# Reading a minibinder's interface with lysozyme

The starting design is a 63-residue minibinder that lays two helices across a largely hydrophobic patch of its target, lysozyme. All structures and binding outcomes here are computed predictions, with no laboratory measurement behind them.

Target sequence: MSIGKTYTVTGTSFTGSLVFNYDLNGVLTGFDLDGELTPQQIGWLYSGRFPFTEVGMKMFVAITNFTVHGGELDLSFENFWNMYGYKIGKKVMAENIWKRMSRADKIKALTAIKPYNAHLARHVRKDKAHASTYLNQRMYENDFNKF

Starting design: MSAEEEFLRRFRRVVRLAIRLRAEYPDPPRAERAAQAVLARNAGGEPKTPEENERLFRELLRR

This is the structural model for those sequences.
């Protein structure tokens, strides 16, 4: 799982919701529809305007009377802790570090988890750092894709 | 199942396929055009199988 943005779309003319997930590059990574759409709304999905990109979602808002919510990154410690996955060590220490981190550093930390895991898979003798060490030593600033 | 429910189920399947196939290709504008074309070809007429949609998507990427 990678960090991204979730948009939830609702409207008075249909029941349920549309959910669009985008990565940080604005590329659609997930879609769900729970509810019933009118034939006209279904036609929109095929009109060449399906929002495969975040930019396209913004055009969607401009064209329809739908209500669009979200588009915010989940920068909570709980999301980091779950995404990091190695739930060993001093959780409270990691959480305290997280709370003091800038928004930019939180984004870097979340974004680097996947490259870090890939690096570890290529170097099976290296141990994954505890979350507190990963954060405290700013390990997310390494370019894990180079080695 | 109503015709609308069947149509939406099929639509979801095509979108999920397009998301997966786009992830395999490094050229996002080309992959997006192919995905839109696959969706459009599934809007009317006979339903396409997943295999037909994948073949169409890959063919459009080669152009």
């Amino acid at each position: 799982m990678s960090i991204g943005k979730t948009y939830t779309v609702t409207g008075t003319s249909f029941t349920g919701s549309l959910v669009f997930n985008y990565d940080l590059n604005g590329v659609l990574t997930g879609f769900d529809l729970d509810g019933e759409l009118t034939p006209q709304q279904i036609g929109w999905l095929y009109s060449g305007r399906f929002p495969f990109t975040e930019v396209g979602m913004k055009m969607f808002v401009a064209i329809t009377n739908f209500t669009v919510h979200g588009g915010e990154l989940d920068l909570s410690f709980e999301n980091f802790w779950n995404m990091y996955g190695y739930k060993i060590g001093k959780k409270v220490m990691a959480e305290n570090i997280w709370k003091r981190m800038s928004r930019a550093d939180k984004i870097k930390a979340l974004t680097a988890i996947k490259p870090y895991n890939a690096h570890l898979a290529r170097h099976v003798r290296k141990d994954k750092a505890h979350a507190s060490t990963y954060l405290n030593q700013r390990m997310y600033e390494n370019d894990f894709n180079k080695f | 199942m109503s015709a609308e429910e069947e149509f939406l189920r099929r639509f979801r399947r095509v979108v999920r396929l397009a998301i997966r196939l786009r992830a395999e290709y490094p050229d996002p504008p080309r992959a997006e055009r192919a995905a839109q074309a696959v969706l459009a070809r599934n809007a009317g007429g006979e339903p396409k199988t997943p295999e037909e949609n994948e073949r169409l998507f890959r063919e459009l990427l080669r152009r």

On the binder's first helix, Phe7, Leu8, Phe11 and Val15 cover a surface formed by target Phe31, Leu33, Ile42, Leu45, Tyr46 and Phe50. On its second helix, Glu32, Ala35, Gln36 and Leu39 gather around target Phe52. Each variant is made from the best design so far, called the baseline, and compared with it.

## Along the two helices

What happens when the first helix takes L8K and R22V? The pair is predicted to be very helpful. Binder Lys8 lies against target Leu33 and Ile42 as leucine did, which the hydrocarbon stem of a lysine allows. Binder Val22 trades arginine's hydrogen bond to the backbone of target Phe52 for nonpolar contact with that residue.

Elsewhere, binder Ile19 reaches target Phe52, binder Pro28 meets target Val27, and binder Phe11 gains a backbone hydrogen bond with target Tyr46. Better burial of Phe52 may explain the gain, though neither mutation is tested alone. Both enter the baseline.

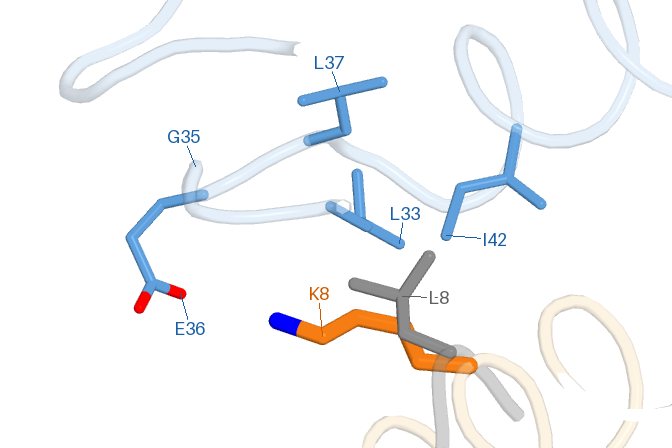
L8K beside target Leu33 and Ile42, with the old side chain gray, the new one orange and target residues blue. The close-ups each come from a single predicted structure, whose polar contacts are dashed; the text goes by what most predictions agree on, which may be fewer bonds.

Does it matter if K8L restores the leucine while R12K changes its neighbor one turn along? This variant is predicted to be harmless, with no real gain, so the baseline stays. Binder Leu8 touches the same residues as lysine. Binder Lys12 loses arginine's hydrogen bond to the backbone of target Leu33 and only grazes that residue. In this combination, neither Lys8 nor that bond appears essential.

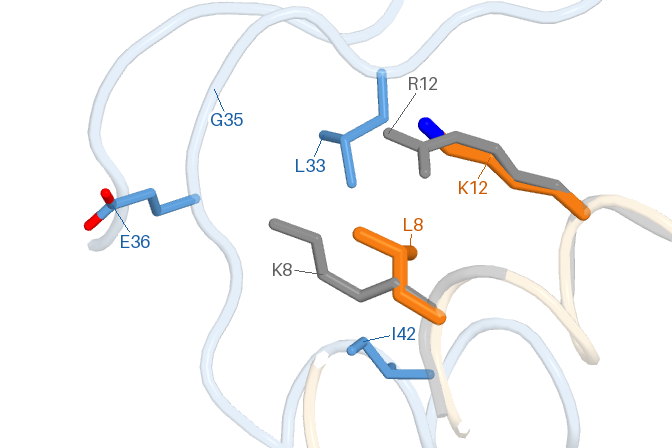
K8L and R12K near target Leu33, Gly35, Glu36 and Ile42.

How does the binder fare with F7Y on the first helix and A40R on the second? Together they are predicted to be helpful. Binder Tyr7 keeps an aromatic ring against target Pro39, Ile42 and Tyr46. Binder Arg40 rests on target Ser47, where alanine instead shared a backbone-to-backbone hydrogen bond with target Tyr46, and binder Gln36 leaves target Gly48. More polar side chains may suit the rim of the patch, but the credit cannot be divided. Both mutations are carried forward.

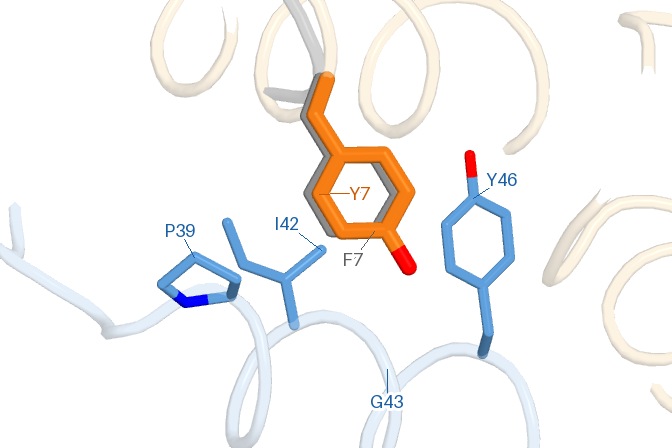
F7Y among target Pro39, Ile42, Gly43 and Tyr46.

## Beside target Tyr46, Phe50 and Pro39

What about V15I in the first helix, with A43S in the loop after the second? The result is predicted to be harmful. Binder Ile15 still meets target Phe31 and Phe50, and binder Ser43 still meets target Tyr46, so the contacts do not explain the decline.

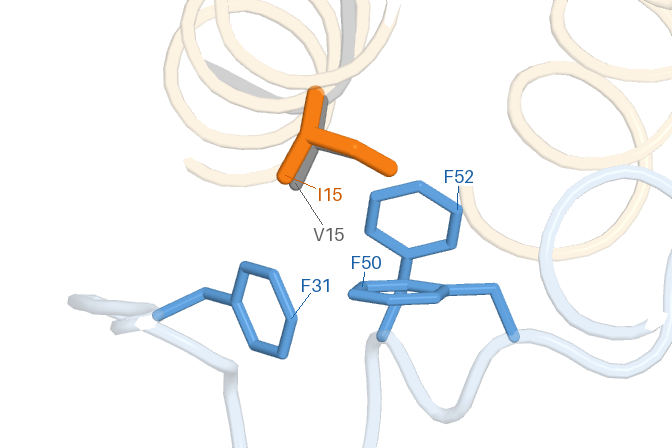
V15I next to target Phe31, Phe50 and Phe52.

What follows from E4I near the binder's amino terminus and L39G in its second helix? These mutations are predicted to be very harmful. Binder Leu39 spans target Tyr46, Phe50 and Phe52, whereas glycine scarcely reaches Tyr46. Binder Ile4 draws away from target Pro39, and binder Arg12 loses its hydrogen bond. New contacts, such as binder Val14 with target Tyr46, do not compensate. Glycine probably leaves a hollow among the aromatic rings and may also loosen the helix.

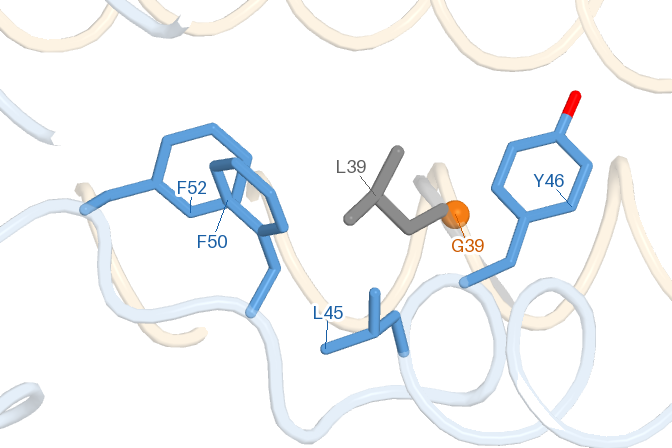
L39G facing target Leu45, Tyr46, Phe50 and Phe52.

How do two charge changes, E4R and R30Q, affect the design? They are predicted to be harmful. Binder Arg4 leaves target Pro39 and just brushes target Glu36, while binder position 30, on the second helix, has no lasting contact before or after. Farther off, binder Ile19 and Val22 lose target Phe52, and binder Arg12 stops lying against target Leu33. This suggests a shift in how the binder sits, with no clear sign of which mutation causes it.

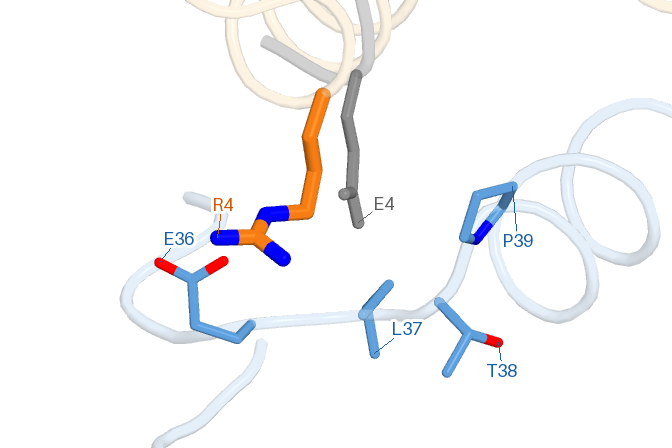
E4R near target Glu36, Leu37, Thr38 and Pro39.

And if the first helix takes E4K with A18G? This pair is predicted to be harmless, about level with the baseline, and is not kept. Binder Lys4 stays on target Pro39, so a negative charge seems unnecessary there. Binder Gly18 gives up most of alanine's contact with target Phe52, and binder Arg12 no longer nestles against target Leu33. Both losses appear tolerable here.

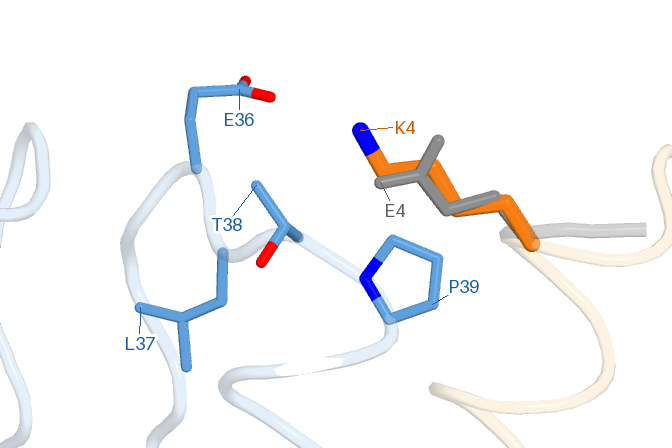
E4K alongside target Glu36, Leu37, Thr38 and Pro39.

## The target's strand and the center of the patch

What comes of shortening a side chain on each helix with R12T and E32D? The combination is predicted to be harmful. Binder Glu32 hydrogen-bonds to the backbone of target Phe52 and Thr53 and to the Thr53 side chain. Aspartate, one carbon shorter, hardly touches either residue. Binder Thr12 loses arginine's bond to target Leu33, and binder Val22 slips off target Phe52.

Binder Arg16 gains a hydrogen bond to the backbone of target Phe31 and a salt bridge with target Asp32, but these apparently do not make up for the lost reach.

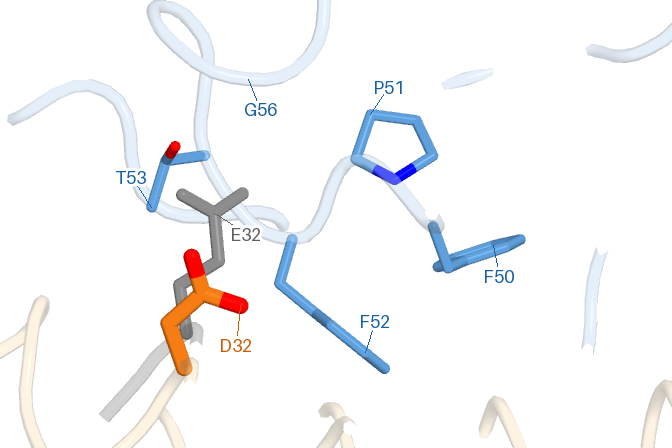
E32D beside target Phe50, Pro51, Phe52 and Thr53.

Where do F11I on the first helix and P28L on the second leave the design? They are predicted to be very harmful. Binder Phe11 sits among target Phe31, Ile42, Leu45, Tyr46 and Phe50, and isoleucine retains only Ile42 and Tyr46, without the backbone hydrogen bond. Binder Leu28 meets target Thr53 instead of Val27, and binder Tyr7, Arg12 and Ile19 also lose packing. A smaller, branched side chain probably cannot fill the space the ring occupies, though replacing the proline may contribute.

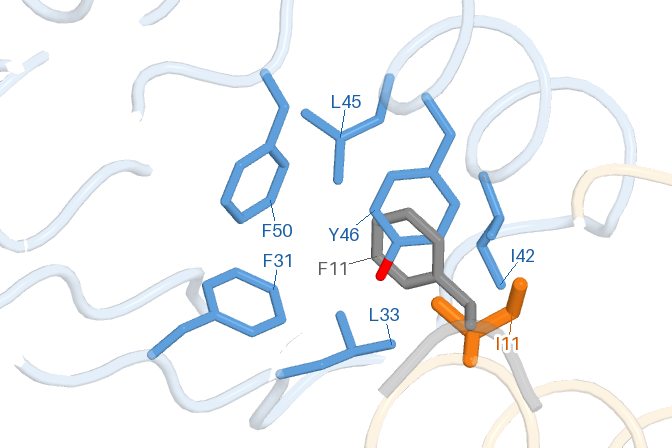
F11I surrounded by target Phe31, Leu33, Ile42, Leu45, Tyr46 and Phe50.

What if I19V trims the first helix while E32N alters the second? Here the change is predicted to be strongly harmful. Binder Val19 holds target Leu28 and Thr29 but lets go of Gly30 and Phe52. Binder Asn32 touches target Phe52 with none of glutamate's hydrogen bonds. Binder Gln36 also shifts, and binder Arg40 leaves target Ser47. Weakening the hold on target Phe52 from both helices at once may account for the size of the loss.

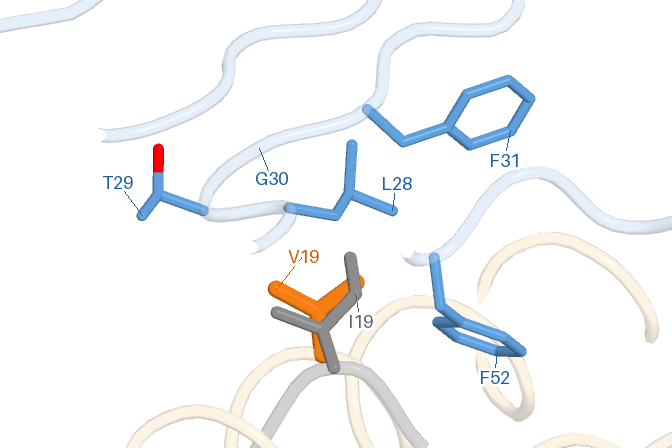
I19V near target Leu28, Thr29, Gly30 and Phe52.

## From target Ser47 to Thr53

How does the interface respond to A18V on the first helix and R40K on the second? The two are predicted to be very harmful. Binder Val18 still touches target Phe52, but binder Ile19 and Val22 lose that residue, and binder Glu32 loses its bond to the Phe52 backbone. Binder Lys40 gives up target Ser47 and only skims Tyr46. Since glycine is tolerated at binder position 18, valine's bulk may be pushing its neighbors off the ring, though the lysine could share the blame.

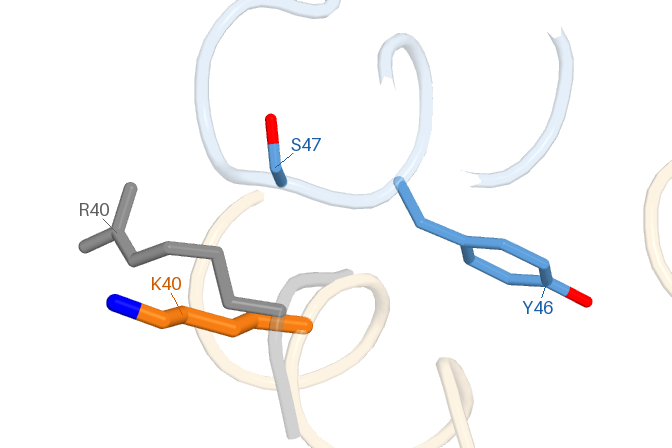
R40K next to target Tyr46 and Ser47.

What do P28N and Q36V, both on the second helix, bring? Their effect is predicted to be harmful. Binder Asn28 loses proline's contact with target Val27. Binder Val36 keeps target Phe52 but loses Arg49, and its side chain cannot replace glutamine's hydrogen bond to the backbone of target Phe50. Binder Glu32 also loses its bonds to the target backbone, while binder Arg40 gains one at target Ser47. The polar contacts along this target loop may depend on one another.

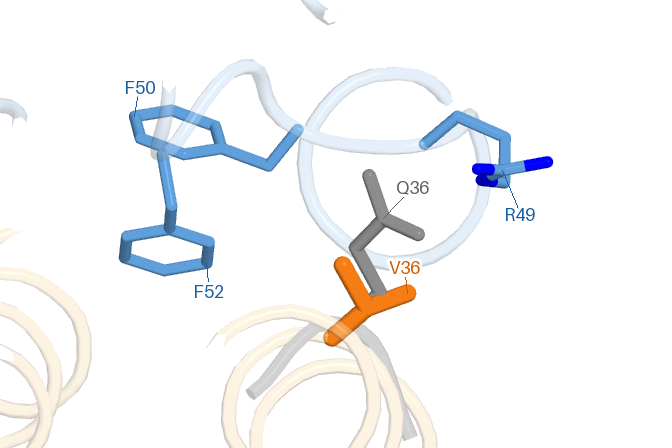
Q36V facing target Arg49, Phe50 and Phe52.

How does E32D behave when paired with A43S? This pairing is predicted to be harmful. Binder Asp32 again makes none of glutamate's hydrogen bonds to target Phe52 and Thr53, and binder Pro28 comes off target Val27. Binder Ser43 remains on target Tyr46. The shortened acid is the more visible explanation, but serine appears in an earlier harmful variant and cannot be cleared.

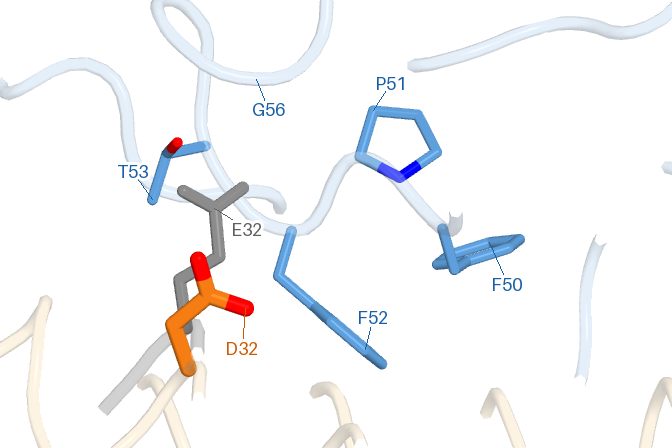
E32D with target Phe50, Phe52, Thr53 and Gly56.

What happens when Q36Y and N42F add aromatic rings to the second helix? The variant is predicted to be severely harmful. In the baseline, binder Gln36 lies against target Arg49 and Phe52 and bonds to the Phe50 backbone, while binder Asn42 touches target Tyr46. The variant cannot be placed reliably on the target, so its contacts are unknown, and crowding by the rings is only a guess.

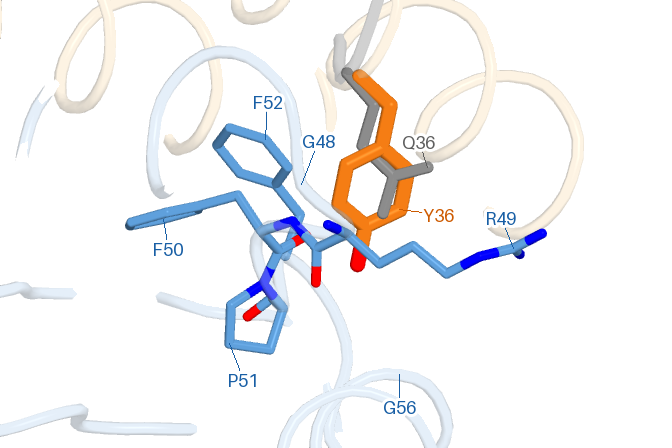
Q36Y, with the variant laid onto the baseline's pose, near target Gly48, Arg49, Phe50 and Phe52.

What if the same helix takes a charge reversal, E32R, along with A35S? That is predicted to be very harmful. Binder Arg32 lies against target Phe52 and Thr53 without hydrogen-bonding to them, plausibly because arginine's side chain donates hydrogen bonds where glutamate's accepts them. Binder Ser35 stays on target Phe52 but brings a polar group to a nonpolar contact. Binder Ile19 and Val22 lose Phe52, and binder Pro28 loses target Val27.

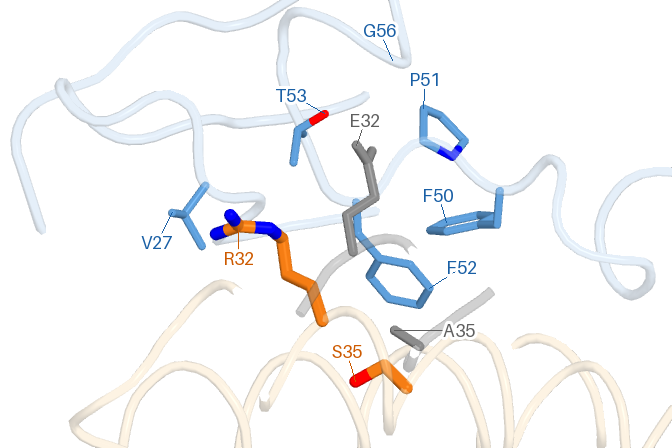
E32R and A35S near target Val27, Phe50, Phe52 and Thr53.

How do E4I and E32D work together? They are predicted to be harmful. Binder Ile4 preserves the contact with target Pro39 this time, whereas binder Asp32 loses glutamate's hydrogen bonds and merely grazes target Phe50, Phe52 and Thr53. E32D fares worse with each of its partners, which points to side-chain length at position 32.

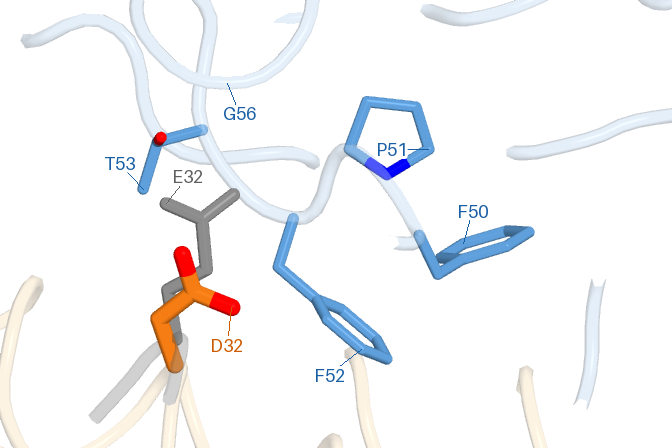
E32D alongside target Phe50, Pro51, Phe52 and Thr53.

## The whole interface

The best design overall carries L8K, R22V, F7Y and A40R. Together these mutations are predicted to be very helpful relative to the start, and the interface is modelled with confidence.

Final design: MSAEEEYKRRFRRVVRLAIRLVAEYPDPPRAERAAQAVLRRNAGGEPKTPEENERLFRELLRR

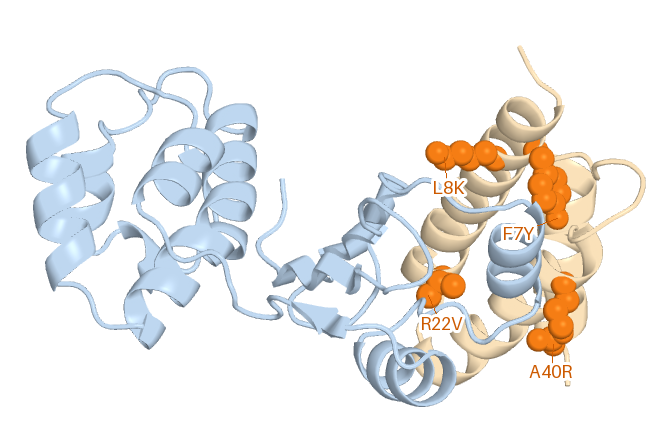
The final complex, with the target pale blue, the binder pale orange and the side chains that differ from the start as orange spheres.

Because the mutations come in pairs, preferences at single positions are inferences. The predictions favor a well-filled hydrophobic center: an aromatic ring at binder position 11, valine at 15 and leucine at 39, set against target Phe31, Tyr46 and Phe50. Around target Phe52, they favor binder Ile19 and Val22, with small residues such as alanine at 18 and 35.

Along the target loop, they favor polar side chains long enough to reach its backbone, especially binder Glu32, supported by Gln36 and with Pro28 nearby on target Val27. Binder Tyr7 and Arg40 suit the rim as a pair, while positions 4, 8 and 12 accept some substitutions. The predictions argue against shrinking binder residues 11, 19 or 39, enlarging 18, shortening Glu32 or reversing its charge, and placing aromatic rings at both 36 and 42.